Refining a helical minibinder against a DUF2141 protein

A phenylalanine carried on a loop is the most distinctive residue of this site on the target, a DUF2141 domain-containing protein. The site combines loops with short stretches of strand, and the binder is a helical miniprotein of 66 residues.

Target sequence: MIVRPALLALMLAAGSAAAADLTVTVSDIRVQTGQLKIAVIGSAEGWDGKAKPAAVDAAPAAGTQATFRFADLPPGAYAVQVMHDENDNGKLDTNFVGMPIEGYGFSNNPPVMRKPTWDEARFELAADGATLVVHLR

Starting binder sequence: SESEEEMRRRLRRILEEPPESEELYAALAAEVVEARERGEMTPEERMMAELMREPMREFKRSIFGQ

All structures and binding effects here are computed rather than measured, and may be mistaken. Every swap is made in the binder. Each mutant is built from, and compared with, the best design so far, called the reference.

The first mutant changes phenylalanine 59 to tyrosine and glutamine 66 to leucine, and the prediction is that binding goes down. The swaps add a hydroxyl in helix 3 and remove an amide at the chain's end. Neither the start nor the mutant can be placed reliably on the target, so contacts cannot explain the difference.

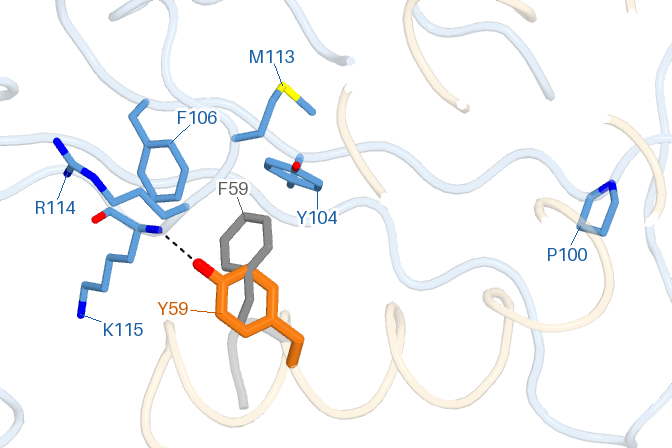
Phenylalanine 59 to tyrosine, with the old side chain gray, the new one orange, and target residues including Tyr104 and Phe106 blue. Each close-up shows one of several predicted models, with close polar atoms joined by dashes; the description keeps to bonds found in a majority of the models.

With alanine 26 to arginine, the binder is predicted to outperform the reference. The model now settles into a definite position, where Arg26, on helix 2, hydrogen bonds to target Tyr104. A long side chain with a polar tip can reach a partner that a methyl group cannot, which may help orient the helix. This mutant becomes the reference.

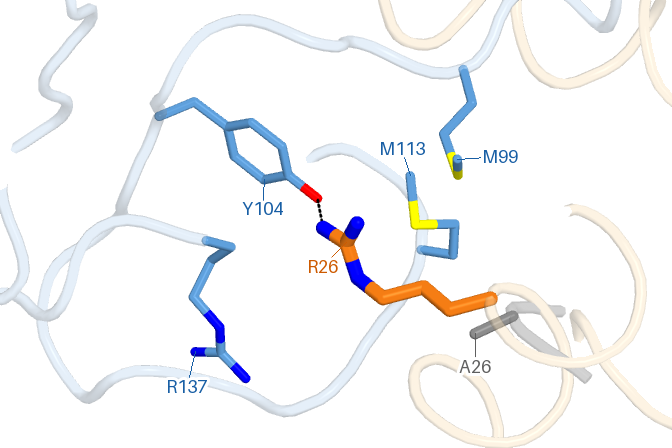
Alanine 26 to arginine, with target Met99, Tyr104, Met113 and Arg137.

Phenylalanine 59 to tryptophan is computed to be far worse than the reference. Phe59 nestles among target Pro100, Tyr104, Phe106, Met113, Arg114 and Lys115, whereas the mutant has no dependable bound structure. The double ring is probably too large for this pocket.

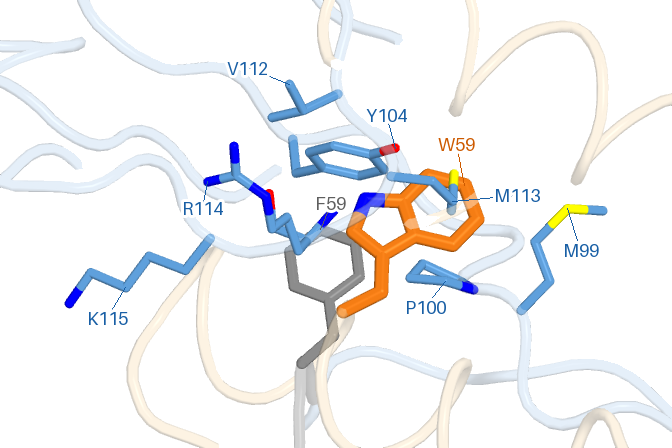
Phenylalanine 59 to tryptophan, overlaid on the earlier design's pose, with target Pro100, Tyr104 and Met113.

Carrying methionine 41 to isoleucine and alanine 49 to methionine, the binder is severely impaired in predicted binding. Met41 in the binder's loop and Ala49 in helix 3 both rest against target Phe96, the loop phenylalanine. The mutant finds no clear placement. Branching at one position or bulk at the other could spoil the fit, but the effects cannot be separated.

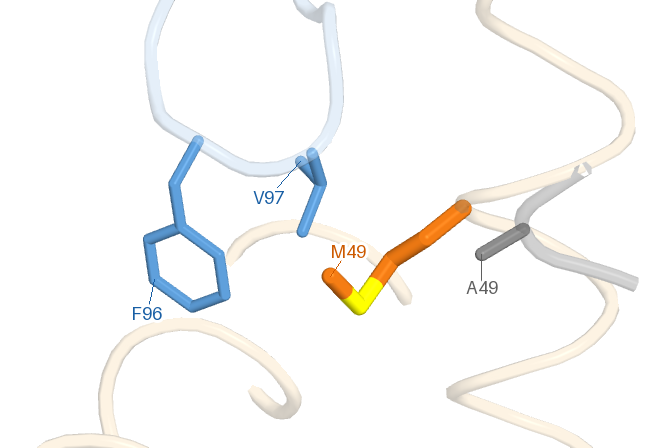
Alanine 49 to methionine, beside target Phe96 and Val97.

The mutant with glutamate 22 to lysine and phenylalanine 59 to isoleucine shows a large loss in predicted affinity. Glu22, on helix 2, forms a salt bridge with target Arg137 and a backbone hydrogen bond with target Pro111. Lysine reverses that charge, while isoleucine takes the aromatic ring out of its pocket. Either could explain why the model no longer docks convincingly.

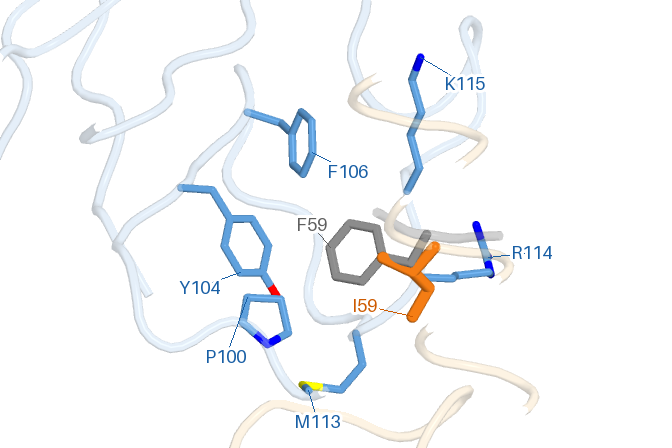
Phenylalanine 59 to isoleucine, among target Pro100, Tyr104, Phe106 and Met113.

For serine 21 to leucine, glutamate 22 to aspartate, arginine 36 to lysine and methionine 56 to serine, the prediction is that binding falls sharply. In the reference, Ser21 and Glu22 hydrogen bond to target Pro111, Arg36 leans on target Phe96, and Met56 covers target Gly98, Met99 and Met113. The mutant's position is uncertain. Its charges are conserved, so altered reach or lost packing is a plausible cause.

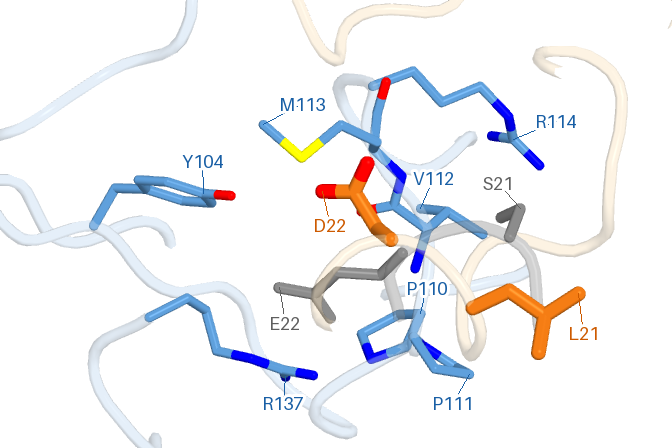
Glutamate 22 to aspartate and serine 21 to leucine, overlaid on the earlier design's pose, with target Pro111, Val112 and Arg137.

With isoleucine 63 to alanine, the binder is expected to outperform the reference. Ile63, in helix 3, touches target Leu92 and Phe106. Ala63 keeps the latter contact, meets target Lys115 and hydrogen bonds through its backbone to target Gln81. Binder Phe64 moves from target Lys37 and Ile38 to target Leu92 and Tyr104, although binder Ser21 loses its hydrogen bond. The smaller side chain seems to let the helix end seat better, and the swap is kept.

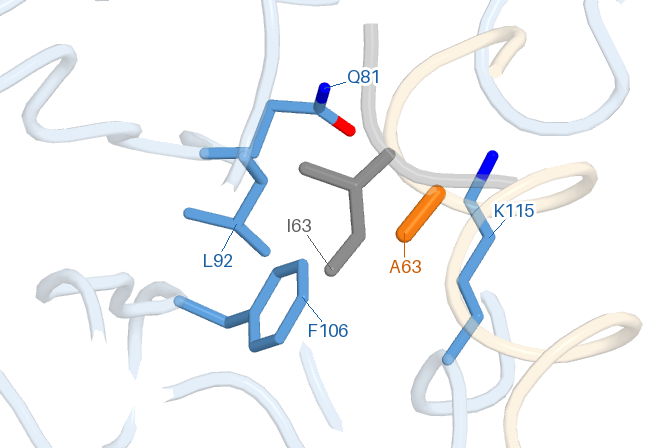
Isoleucine 63 to alanine, with target Gln81, Leu92, Phe106 and Lys115.

Methionine 41 to leucine is modelled as worse than the reference. Both side chains contact target Phe96. Elsewhere, binder Arg26 loses touch with target Met113, while binder Glu20 gains bonds to target Met113 and Arg114. Flexible methionine may fit the ring better than a branched residue, but these mixed changes do not settle the cause.

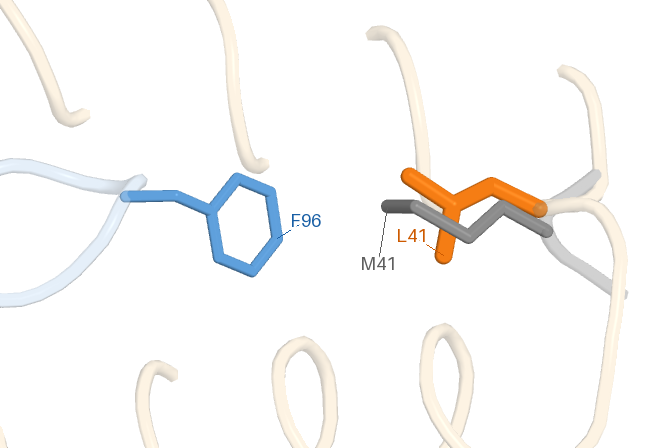
Methionine 41 to leucine, beside target Phe96.

Carrying proline 19 to leucine and serine 21 to aspartate, the binder is essentially unchanged in predicted binding. Pro19, in helix 1, only grazes target Pro111, whereas Leu19 makes a main-chain hydrogen bond with target Met113. Position 21 stays marginal. Binder Glu20 gains a salt bridge to target Arg114, but binder Arg26 leaves target Met113, so gains and losses may cancel. The reference stays.

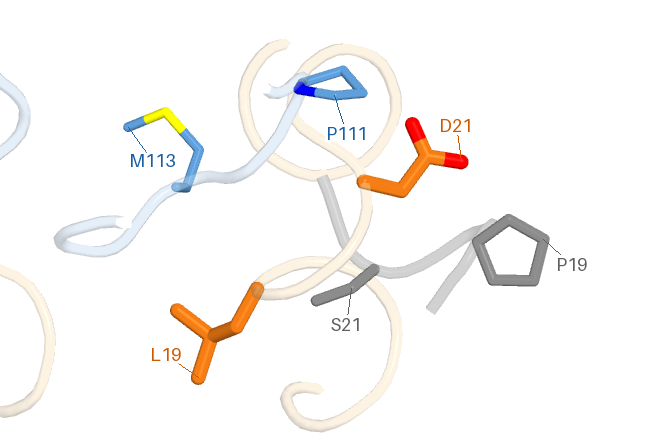
Proline 19 to leucine and serine 21 to aspartate, with the old binder overlaid on the new pose near target Pro111 and Met113.

The mutant with serine 21 to lysine and tyrosine 25 to leucine shows a large loss in computed affinity. Ser21 makes only glancing contact, but Tyr25, on helix 2, lies against target Met99 and Met113. No reliable complex emerges for the mutant. Aromatic rings pair well with methionine, making the lost ring a suspect, although the added charge may also matter.

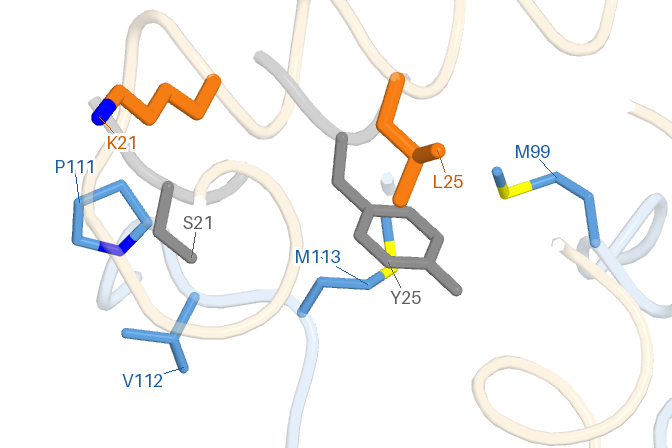
Tyrosine 25 to leucine and serine 21 to lysine, with target Met99, Pro111 and Met113.

For leucine 15 to tryptophan, lysine 60 to tyrosine, serine 62 to tyrosine and phenylalanine 64 to leucine, predicted binding is sharply down. In the reference, Leu15 touches target Met113, Lys60 hydrogen bonds to the backbone of target Leu92, Ser62 meets target Lys115, and Phe64 sits against target Met83, Leu92 and Tyr104. The mutant cannot be positioned with confidence. Crowding by the new rings is plausible, but no single swap can be blamed.

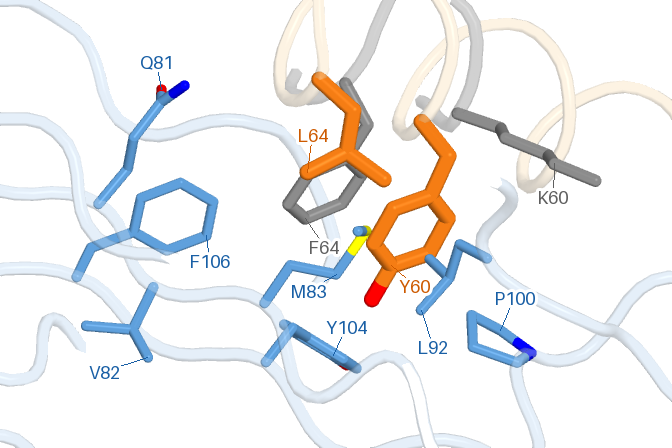
Phenylalanine 64 to leucine and lysine 60 to tyrosine, with target Met83, Leu92 and Tyr104.

With arginine 26 to glutamate and alanine 63 to phenylalanine, the binder is predicted to underperform the reference by a wide margin. Glu26 still touches target Met99 and Met113 but lacks the hydrogen bond to target Tyr104. Phe63 reaches target Met83, Leu92, Tyr104 and Phe106, yet gives up the bond to target Gln81, and binder Glu22 parts from target Pro111. Extra local packing can thus accompany a poorer overall fit.

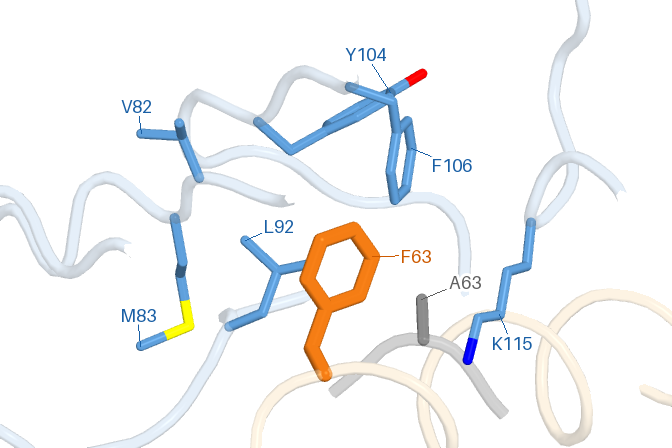
Alanine 63 to phenylalanine, among target Met83, Leu92, Tyr104 and Phe106.

Arginine 26 to methionine is computed to be worse than the reference. Met26 retains contact with target Met99 but loses target Met113, Arg137 and the hydrogen bond to Tyr104. A new contact between binder Lys60 and target Thr94 does not compensate. This single swap suggests that arginine's polar tip matters as well as its long stem.

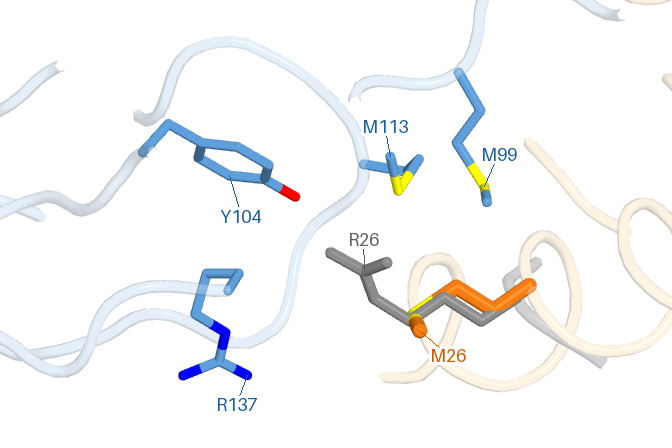
Arginine 26 to methionine, with target Met99, Tyr104, Met113 and Arg137.

Carrying alanine 49 to isoleucine, the binder is impaired in modelled binding. Ile49 keeps alanine's contact with target Phe96 and adds target Val97. Binder Lys60 gains target Thr94, while binder Arg26 loses target Arg137. The added bulk may nudge the helices out of their preferred position, though the contacts alone do not show this.

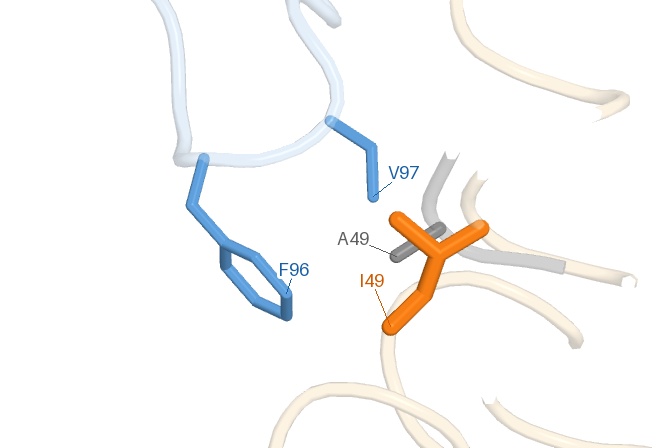
Alanine 49 to isoleucine, beside target Phe96 and Val97.

The mutant with proline 19 to leucine, serine 21 to aspartate, glutamate 45 to histidine and serine 62 to alanine shows a gain in predicted affinity. Binder Leu19 and Glu20 again bond to target Met113 and Arg114, and binder Arg26 again leaves target Met113. Position 45 has no lasting contact before or after, and Ala62 preserves serine's packing and backbone hydrogen bond with target Lys115. Since the first two swaps are neutral as a pair, the gain seems to need one or both of the others, for reasons the contacts do not reveal. All four enter the reference.

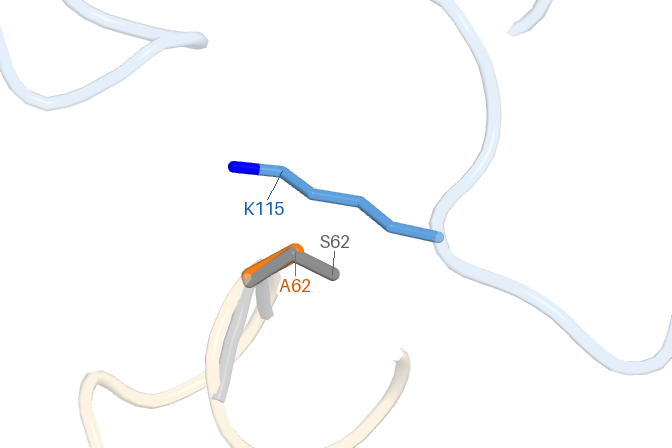
Serine 62 to alanine, beside target Lys115.

For arginine 36 to histidine, the prediction is that binding stays about level. Either residue, on helix 2, lies against target Phe96, although binder Val32 loses that contact in the mutant. Both side chains offer a flat group, which may be enough for the ring. Arg36 is retained.

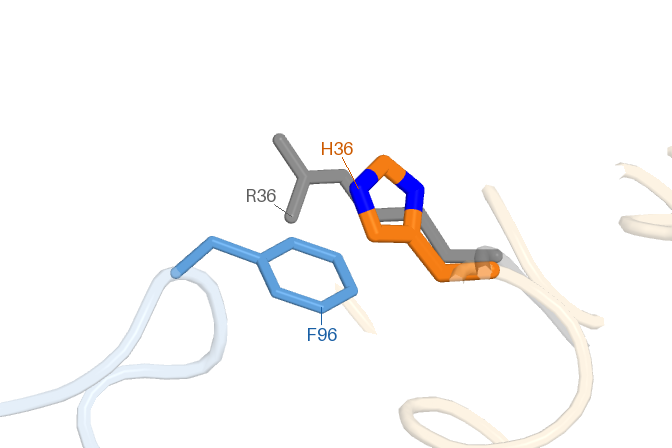
Arginine 36 to histidine, beside target Phe96.

With alanine 63 to isoleucine, the binder is expected to fall far short of the reference. Ile63 keeps the backbone bond to target Gln81 but trades target Phe106 and Lys115 for Met83, Leu92 and Tyr104. On helix 2, Arg26 loses target Met99, and Val32 and Val33 lose target Phe96. This reversal supports the inference that bulk at position 63 disturbs distant parts of the interface.

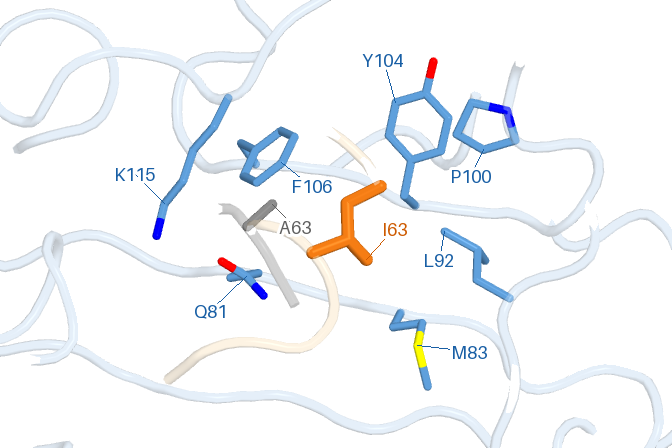
Alanine 63 to isoleucine, with target Gln81, Met83, Leu92 and Tyr104.

The combination of arginine 26 to lysine, phenylalanine 59 to glycine, lysine 60 to methionine and alanine 63 to glutamate is modelled as far worse than the reference. It removes the guanidinium that bonds to target Tyr104, the pocket-filling ring and the amine that bonds to target Leu92, and it puts a charge near target Phe106. Any of these could contribute to the lack of a well-defined complex.

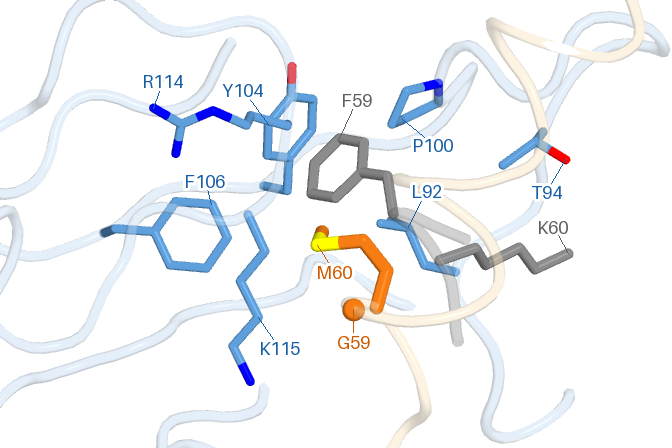
Phenylalanine 59 to glycine and lysine 60 to methionine, with target Leu92, Tyr104 and Phe106.

Carrying glutamate 20 to aspartate and proline 55 to asparagine, the binder is improved in predicted binding. Asp20 keeps the salt bridge to target Arg114, with less packing, and no longer holds a like charge close to target Glu120. Position 55 has no persistent target contact in either form, but removing proline may relax helix 3. Binder Arg26, Val33 and Arg53 gain contacts with target Met113, Val97 and Phe96, respectively. Either swap could be responsible, and both are kept.

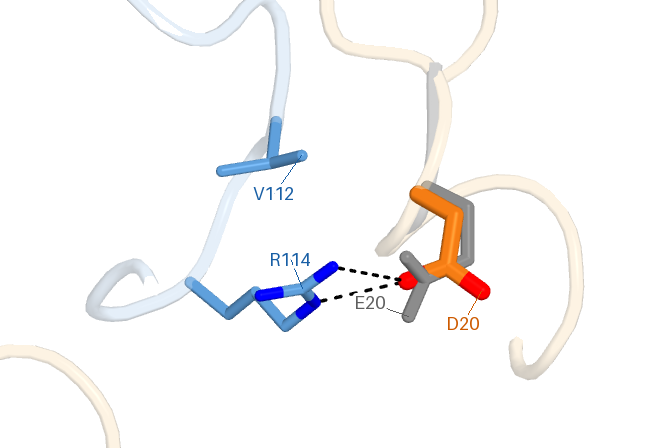
Glutamate 20 to aspartate, with target Val112 and Arg114.

This mutant is the best overall, with a confidently modelled interface and predicted binding far better than the start. It differs from the start by Leu19, Asp20, Asp21, Arg26, His45, Asn55, Ala62 and Ala63.

Final binder sequence: SESEEEMRRRLRRILEEPLDDEELYRALAAEVVEARERGEMTPEHRMMAELMRENMREFKRAAFGQ

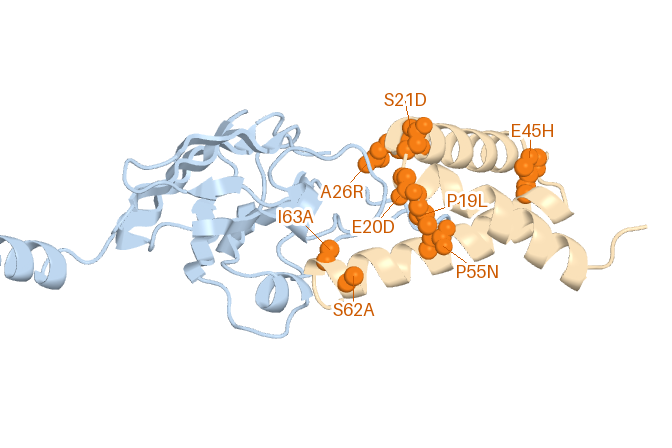
The whole final complex, with the target pale blue, the binder pale orange, and side chains that differ from the start as orange spheres.

The predictions favor a binder whose helix 3 presents phenylalanines at 59 and 64 to the hydrophobic surface around target Tyr104 and Phe106, with a small alanine at 63 and Lys60 reaching the backbone of target Leu92. On helix 2, they favor arginine at 26 for its hydrogen bond to target Tyr104. Binder Tyr25 and Met56 cover target Met99 and Met113, while target Phe96 is best served by methionine at 41, alanine at 49, and arginine or histidine at 36. Acidic residues at binder positions 20 and 22 pair with target Arg114 and Arg137. The preferences at 20, 22, 25, 56, 60 and 64 are less certain, because they rest on modelled contacts and combined swaps.

The predictions argue against tryptophan at 59, bulk at 49 or 63, branching at 41 and loss of the arginine at 26. On this target, they favor side chains that let both contacting helices settle together over larger ones that merely touch more residues.